# Mutating a nanobody against a YdcH family protein

The target is a YdcH family protein from an unclassified Methylobacterium.

Target sequence: MSHVPHELANEFPDQGGRIQALRQADGRFAALVERYHTINRAVHRMEARIEPVSDETERAARLERLRLKDEIARWLDAAPRGRQGAELAGH

Starting nanobody, numbered sequentially rather than by an antibody scheme: EVQLVESGGGLVQAGESLRLSCAASGSIFDIMVVGWYRQPPGKQREGVAAITRSGITAYAESVKGRFAISKANAKNTVYLQMNSLRPEDTAVYYCKVIAADDDYWGQGTQVTVSS

Co-folded model of the target and the binder:
Amino acid sequence: MSHVPHELANEFPDQGGRIQALRQADGRFAALVERYHTINRAVHRMEARIEPVSDETERAARLERLRLKDEIARWLDAAPRGRQGAELAGH
Amino acid sequence: EVQLVESGGGLVQAGESLRLSCAASGSIFDIMVVGWYRQPPGKQREGVAAITRSGITAYAESVKGRFAISKANAKNTVYLQMNSLRPEDTAVYYCKVIAADDDYWGQGTQVTVSS
Repeated sequence: MSHVPHELANEFPDQGGRIQALRQADGRFAALVERYHTINRAVHRMEARIEPVSDETERAARLERLRLKDEIARWLDAAPRGRQGAELAGH
Repeated sequence: EVQLVESGGGLVQAGESLRLSCAASGSIFDIMVVGWYRQPPGKQREGVAAITRSGITAYAESVKGRFAISKANAKNTVYLQMNSLRPEDTAVYYCKVIAADDDYWGQGTQVTVSS
């Protein structure tokens, strides 16, 4: 059982269905989601202090995770919306 | 399994430049972050610079403006350009690759900067 912070379900509450649908529809998005999972696991190994990493490495890895999250958010905002998000899509 | 090879070290005079390379073997699709570290004589290993898969960089304050980390995606190689070298930059320089399942260290390359 994993208690990994920053999983996509936690970062995008109630958007699991949209994420899964877009993953199936577009291989570029599927690859993006996989890169997010991979960097998130790497950050958690750093936080667990299994091996020493520099402050520079940890900071760069966290920024990469944030960049990937922001890119995922942009894909979700750009995708055709079903009823789920249309009324609440305020900017 | 990742195997790392550093190169480009050597003896230079203060003010000169060196370019270090770190090449990873095999088809490595899980590399997320590559870092350069150094161990000065008689001191603990310290971080120098890091670069992510997407090209985000970070630097130790002592090398900002003098060192530049970069990568060549087609060659699966990471570089450390070291300009305006000082005697205190003398160290064994290591690359470290952080992959999805494990982390790997290179063997190190000696950089010596004489005054």

All structures and binding outcomes here come from computation, not measurement.

## CDR2 and the neighbouring loops

What does T52N/Y59R/I98N do to complex formation? It is predicted to be strongly disfavoured relative to the baseline, the best design so far, which for now is the starting nanobody. In CDR2, Thr52 hydrogen-bonds to the target's Glu64, whereas Asn52 bonds to the backbone of the target's Ala60. Position 59 keeps its backbone hydrogen bond. In CDR3, Ile98 gives up nonpolar contact with the target's Met46, and Asn98 bonds to the target's Glu51. Either exchange could be costly, and the candidate is dropped.

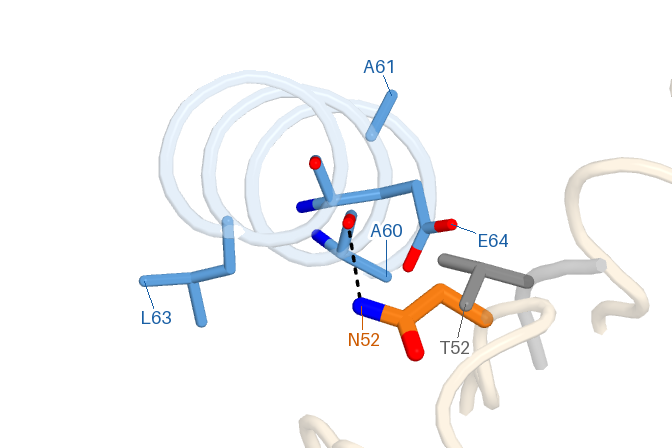
T52N beside the target's Ala60, Ala61, Leu63 and Glu64, with the old side chain gray, the new one orange and target residues blue. Dashes in these pictures mark polar contacts in a single prediction; the discussion ignores those that don't recur across predictions.

Should T52G/R53K/D103L go into affinity maturation? No; it is predicted to undermine binding. Gly52 has no hydroxyl to offer the target's Glu64, although the binder's backbone at 53 and 54 now bonds there. Lys53 keeps a positive charge near the target's Arg35, and Leu103 in CDR3 forfeits a salt bridge with the target's Arg45. The new backbone bonds apparently do not repay these losses.

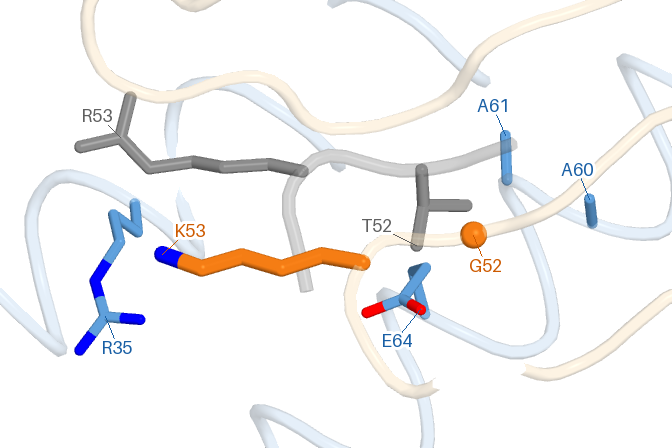
T52G and R53K with the target's Arg35, Ala60, Ala61 and Glu64.

Does Y59R/D101N/D102L hold the target more firmly than the baseline does? No, about as firmly in the prediction, so the baseline stands. Binder positions 101 and 102 in CDR3 make no lasting contact before or after. Backbone hydrogen bonds from binder residues 59 and 60 to the target's Arg59 and Glu56 disappear at little apparent cost. This hints that Y59R was not the main trouble in the first candidate.

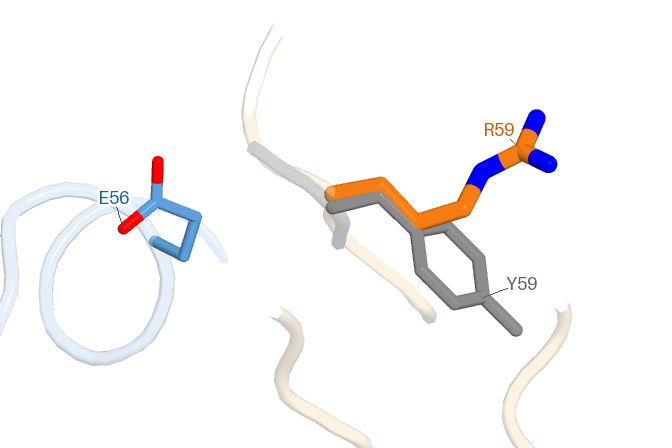
Y59R near the target's Glu56.

Suppose we introduce G35V/S54F/A99I: what happens to binding? Predicted binding falls sharply, and no reliable binding arrangement emerges. In the baseline, Ser54 of CDR2 hydrogen-bonds to the target's Glu64 and Arg67, while Gly35 and Ala99 only graze the target's Thr57 and Arg45. All three replacements add bulk, so crowding is plausible, but there are no trustworthy new contacts to confirm it.

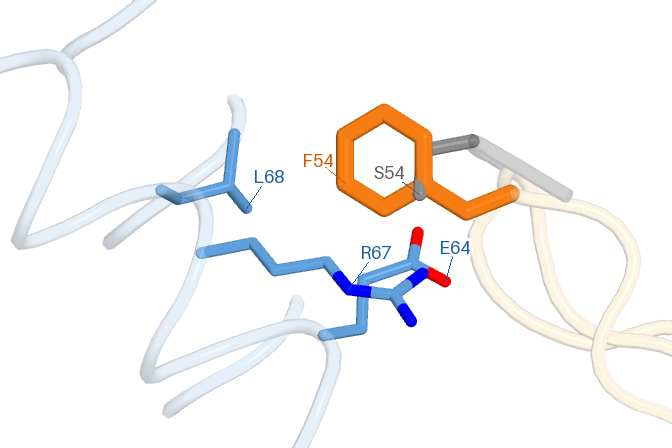
S54F with the target's Glu64, Arg67 and Leu68.

How does T52P/A58R/D102E affect complex formation? It is predicted to be heavily disfavoured, again without a dependable model of the complex. Proline cannot replace the hydroxyl bond from Thr52 to the target's Glu64, and it restricts the loop's backbone. Arginine puts a long side chain where little Ala58 rests against the target's Glu56. Both are likelier culprits than the change at Asp102, which has no steady partner.

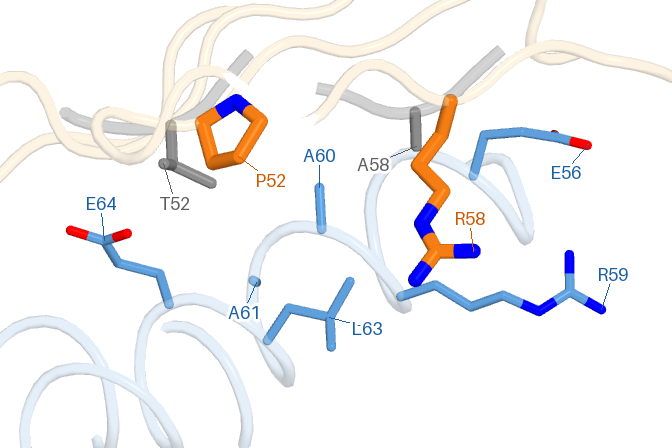
A58R and T52P with the target's Glu56, Arg59, Ala60, Ala61, Leu63 and Glu64.

## Around the target's Glu64 and Arg67

Is T52S worth taking into affinity maturation? Yes; it is predicted to boost binding and becomes the baseline. Serine keeps the hydrogen bond to the target's Glu64 while shedding threonine's methyl group. The binder's Ser54 loses its bond to the target's Arg67 but gains a backbone bond to Glu64. The binder's Ala58 now reaches the target's Arg59, and framework Tyr37 adds a bond to the target's Ser54. A smaller residue that retains the hydroxyl may let CDR2 settle more snugly against the helix.

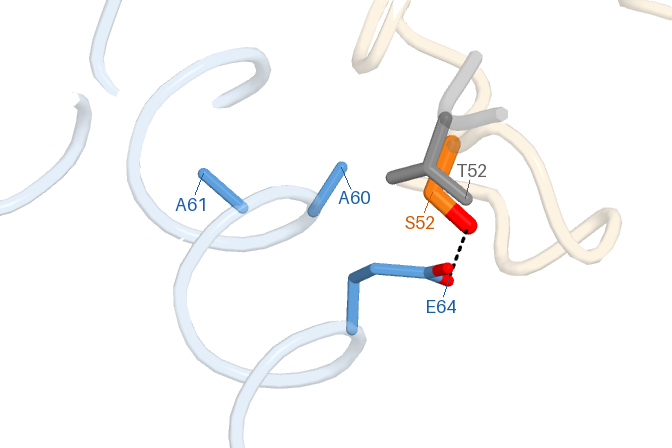
T52S beside the target's Ala60, Ala61 and Glu64.

Is the target bound more firmly after S54D/I56F/I98H? No, less firmly in the model, and the nanobody docks differently. The baseline sets Ser54 against the target's Glu64, Ile56 against its Leu63 and Arg67, and Ile98 against its Met46 and Thr57. Now Asp54 forms a salt bridge with the target's Arg18, Phe56 lies on its Arg18, Ala21, Leu22 and Ala79, and His98 meets its Gln20. Repulsion between Asp54 and Glu64 may help explain the move. The candidate is set aside.

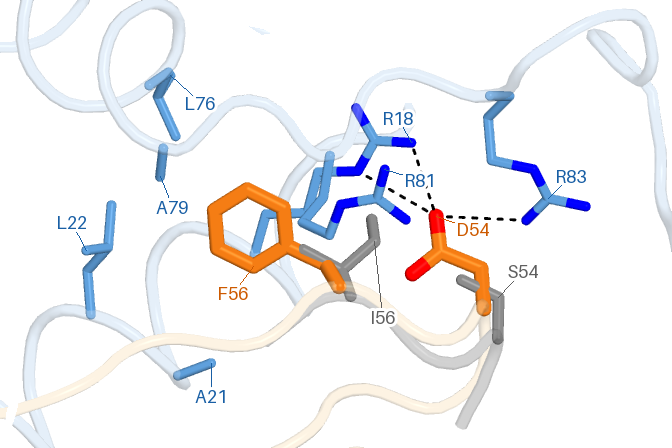
I56F and S54D, with the old binder laid onto the new pose, near the target's Arg18, Ala21, Leu22, Leu76, Ala79, Arg81 and Arg83.

What happens to binding if we make M32L/R53V/S54G? Predicted binding increases, and all three mutations enter the baseline. Leu32 in CDR1 covers the target's Thr38 and Ile39, as methionine did. Val53 removes a positive charge from beside the target's Arg35 and leans on its Glu64 instead. Gly54 loses serine's side-chain contacts but keeps the backbone bond to Glu64. Relief of charge repulsion is an attractive explanation, though no mutation here is tested alone.

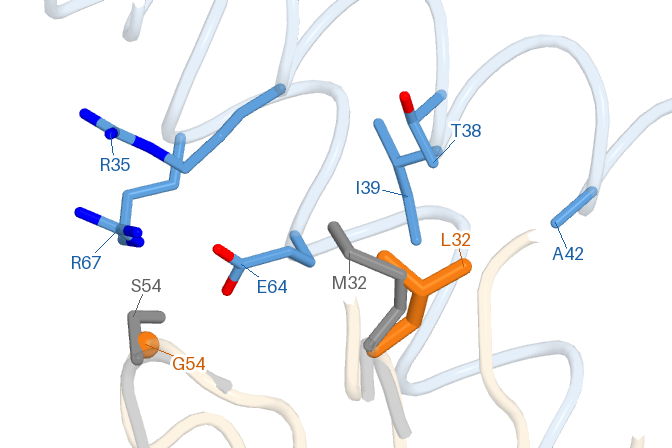
M32L and S54G with the target's Arg35, Thr38, Ile39, Ala42, Glu64 and Arg67.

## Along the target's helix from Glu56

What effect does I28T/A58V/I98V have on complex formation? It is predicted to leave it essentially unaffected, so the baseline stays. Binder position 28 in CDR1 has no stable contact either way, and Val98 still reaches the target's Met46. Val58 adds the target's Ala60 to its contacts with Glu56 and Arg59, while the binder's Tyr37 moves from the target's Ser54 to Asp55. The interface seems to rearrange without a net gain.

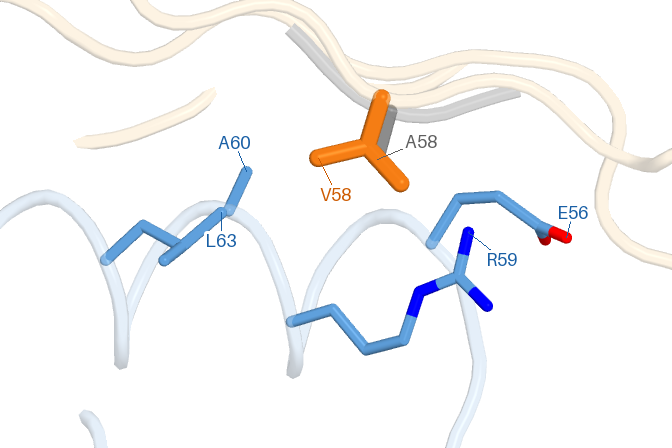
A58V with the target's Glu56, Arg59, Ala60 and Leu63.

Does S52Y/I56Y/K96V belong in affinity maturation? No; it is predicted to undermine binding badly, leaving no credible docking arrangement. Large aromatic rings replace Ser52, which fits against the target's Ala60 and Glu64, and Ile56, which lies on its Leu63 and Arg67. Val96 removes a CDR3 charge that lightly brushes the target's Pro52 and Val53. A ring at 52 may simply not fit, although the three effects cannot be separated.

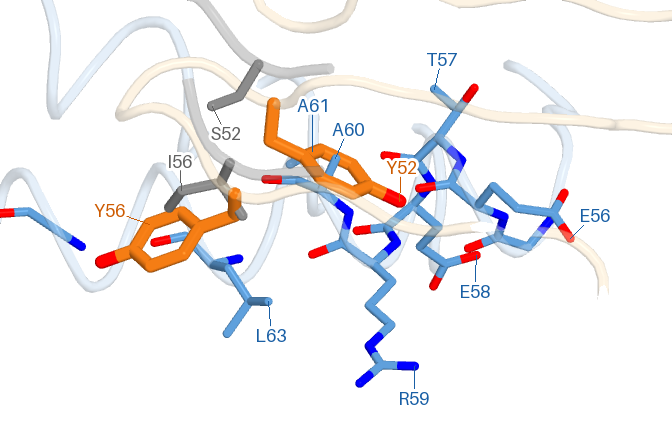
I56Y and S52Y, laid onto the earlier design's pose, beside target residues Asp55 through Ala61, Leu63 and Arg67.

Would A58V/I98V/D101E tighten the hold on the target? No, the predicted hold is about the same, and nothing is carried forward. Val58 again reaches the target's Ala60, Val98 stays on its Met46, and the binder's Tyr37 shifts to the target's Asp55. Glu101 comes just within reach of the target's Arg45, but opposite charges that hardly meet seem to add little.

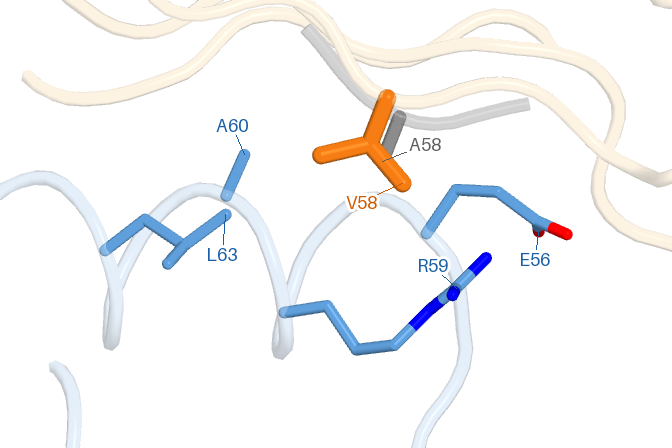
A58V beside the target's Glu56, Arg59, Ala60 and Leu63.

If we introduce Y59F alone, what happens to binding? Predicted binding stays put, and so does the baseline. Both rings, near the end of CDR2, only skim the target's Glu56. The tyrosine hydroxyl has no hydrogen-bond partner on the target, which probably explains why it is dispensable.

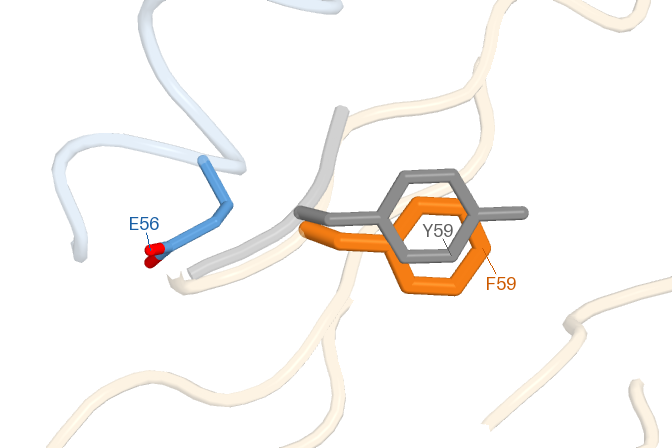
Y59F near the target's Glu56.

What does A58V by itself do to complex formation? It is predicted to make little difference and is not adopted here. Valine's extra carbons reach the target's Ala60, as does the binder's Val33, while the binder's Tyr37 again trades the target's Ser54 for Asp55. There is evidently room for valine, but a broader contact need not be a better one.

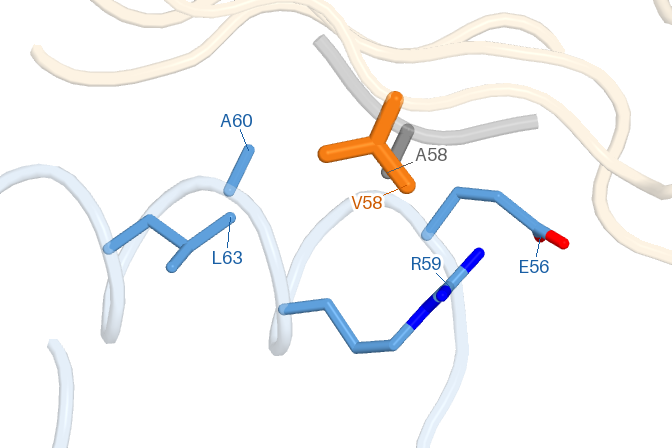
A58V alone, with the target's Glu56, Arg59, Ala60 and Leu63.

## The CDR2 turn and the flanking CDR1 and CDR3

Should S52D/A100S/D103G advance to affinity maturation? No; predicted binding is far weaker, and the nanobody finds no convincing placement. Asp52 would put a negative charge where serine donates a hydrogen bond to the target's Glu64, a likely source of repulsion. In CDR3, Ala100 bonds to the target's Arg45 through its backbone, which serine could in principle also do. Gly103 removes a like charge near the target's Glu51 but may loosen the loop.

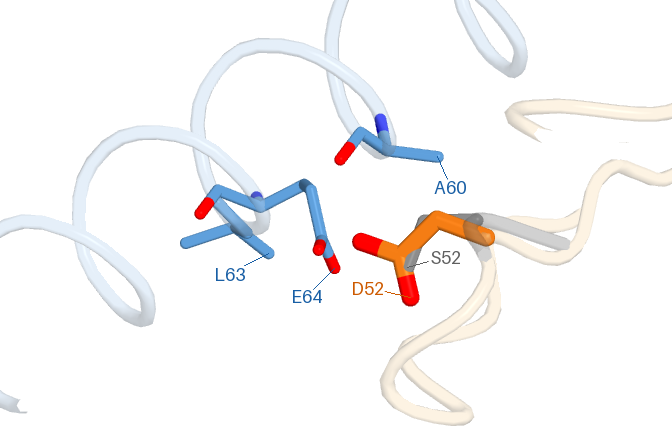
S52D, laid onto the earlier design's pose, with the target's Ala60, Leu63 and Glu64.

Does L32K/Y59L/K96E leave the target more firmly bound? No, far less firmly according to the prediction. Lys32 keeps leucine's contacts with the target's Thr38 and Ile39 and even hydrogen-bonds to Thr38. Positions 59 and 96 remain marginal contacts, and the binder's Ala60 loses its backbone bond to the target's Glu56. These small changes do not explain so large a drop. Possibly lysine suits the partly nonpolar patch poorly, or Glu96 is repelled by the target's nearby Glu51.

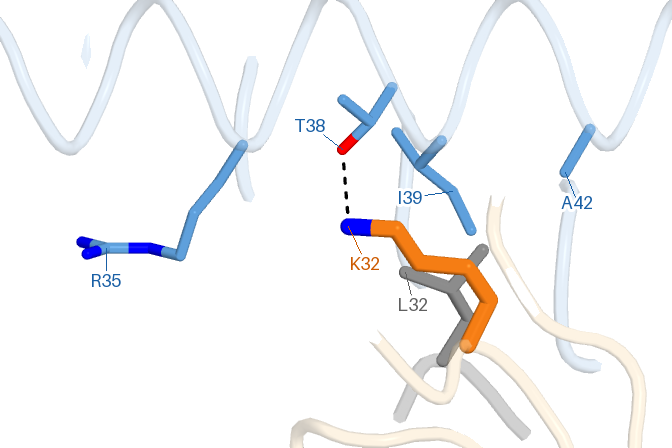
L32K with the target's Arg35, Thr38, Ile39 and Ala42.

What becomes of binding with S52G/G54P/I56T? Predicted binding decreases steeply, and the nanobody shifts on the target. Gly52 loses the side-chain bond to the target's Glu64, and Pro54, lacking a backbone NH, loses the backbone bond to it. Thr56 keeps the target's Leu63 but no longer reaches Arg67. A new salt bridge from the binder's Asp30 to the target's Arg35 does not rescue the candidate, suggesting that the grip on Glu64 matters more.

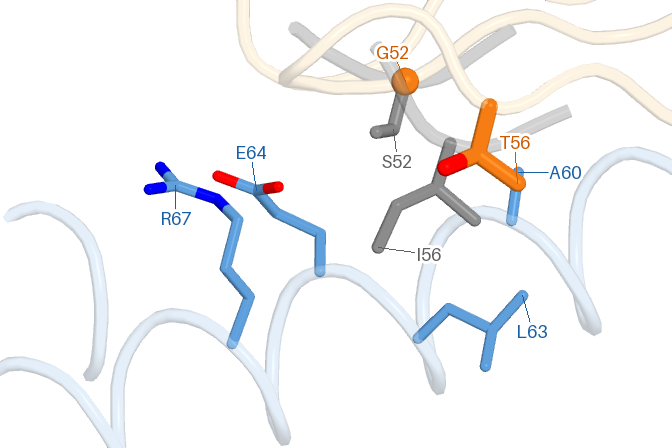
I56T and S52G with the target's Ala60, Leu63, Glu64 and Arg67.

How does complex formation respond to F29S/A58V/D103F? It is predicted to be favoured, and this candidate becomes the baseline. Phe103 replaces a negative charge near the target's Glu51 with a ring that rests against it, and the binder's Lys96 regains a salt bridge with that glutamate. Val58 reaches the target's Ala60 as before, while position 29 in CDR1 has no persistent contact. Since A58V was neutral alone, D103F is the most plausible contributor, though an indirect effect of F29S or of the combination remains possible.

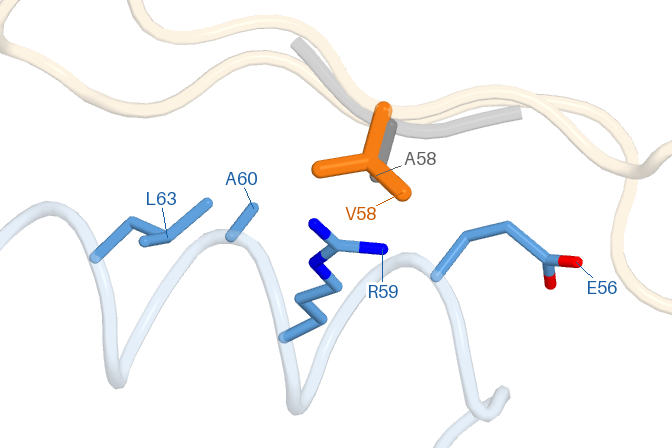
A58V against the target's Glu56, Arg59, Ala60 and Leu63.

Is G54V/A99N/F103M one for affinity maturation? No; it is predicted to weaken binding greatly. Val54 touches the target's Glu64 but lacks glycine's backbone bond to it, and the binder's Val53 loses contact there. Met103 leaves the target's Glu51 for Arg49. Asn99 gains a backbone bond to the target's Arg45, apparently too little to offset the disturbance in both loops. The baseline is kept.

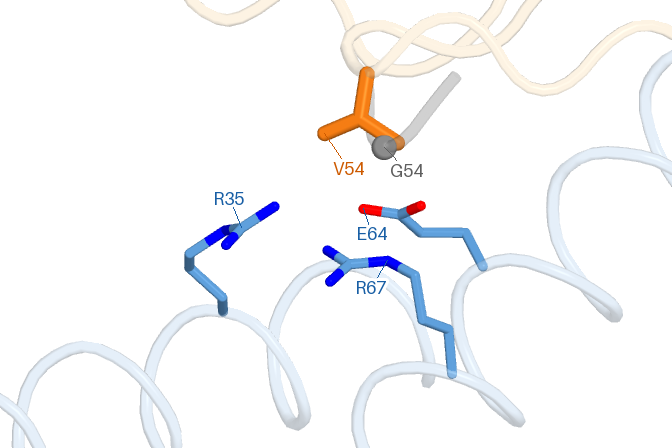
G54V with the target's Arg35, Glu64 and Arg67.

Does G54N alone secure the target more firmly? No, much less firmly in the model, so it is dropped. Asn54 bonds to the target's Glu64 through its side chain and touches Arg67, but glycine's backbone bond is gone, as is the distant salt bridge from the binder's Lys96 to the target's Glu51. Contacts gained elsewhere, including binder Phe103 against target Arg45, do not compensate. The turn may need a very small residue to present its backbone to Glu64.

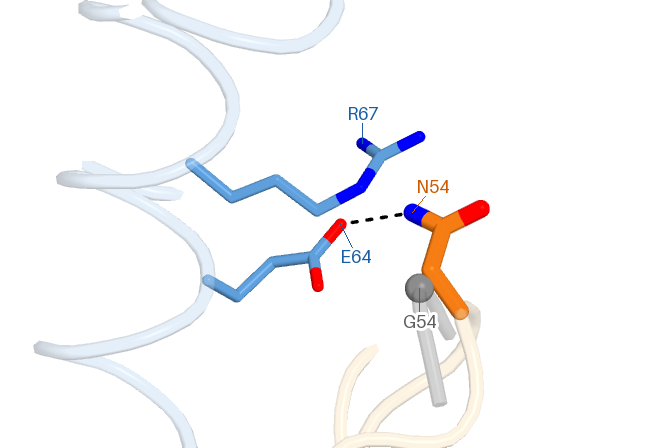
G54N beside the target's Glu64 and Arg67.

## What the target wants from a binder

The best design carries F29S/M32L/T52S/R53V/S54G/A58V/D103F. It is predicted to bind far better than the starting nanobody, with a confidently modelled interface.

Final sequence: EVQLVESGGGLVQAGESLRLSCAASGSISDILVVGWYRQPPGKQREGVAAISVGGITVYAESVKGRFAISKANAKNTVYLQMNSLRPEDTAVYYCKVIAADDFYWGQGTQVTVSS

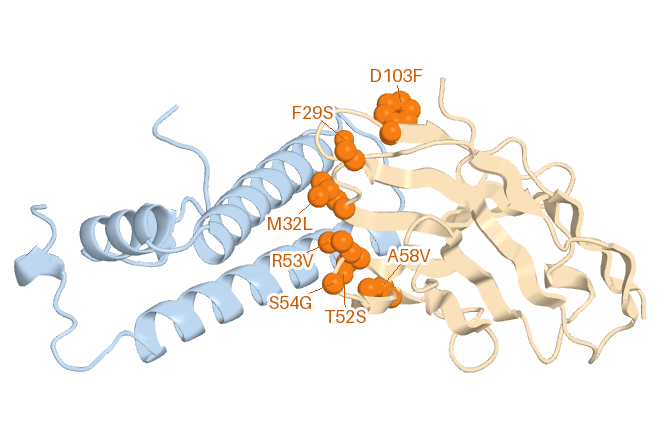
The whole final complex, with the target pale blue, the binder pale orange and side chains that differ from the start as orange spheres.

The predictions favour a compact CDR2 gripping the target's Glu64, with serine's hydroxyl at binder position 52, an uncharged valine at 53 and glycine's backbone at 54. Single mutations support serine over threonine at 52 and glycine over asparagine at 54; the other preferences are inferred from combinations or contacts.

Around this core, the models favour moderately sized nonpolar side chains: Leu32 on the target's Thr38 and Ile39, Val33 and Ala50 by its Thr57, Ile56 on its Leu63 and Arg67, and isoleucine or valine at 98 on its Met46. Framework Tyr37 supplies hydrogen bonds to the target's Ser54 and Thr57. The target's Glu51 is best met by the binder's positive Lys96 and uncharged Phe103, while the backbone of binder Ala100 holds the target's Arg45. Position 58 accepts alanine or valine, and 59, 101 and 102 appear tolerant.

The predictions argue against bulk, proline or negative charge at binder positions 52 and 54, against losing the hydroxyl at 52, and against like charges facing the target's Arg35 or Glu51. New contacts elsewhere are not predicted to make up for loosening the backbone and hydroxyl grip on Glu64.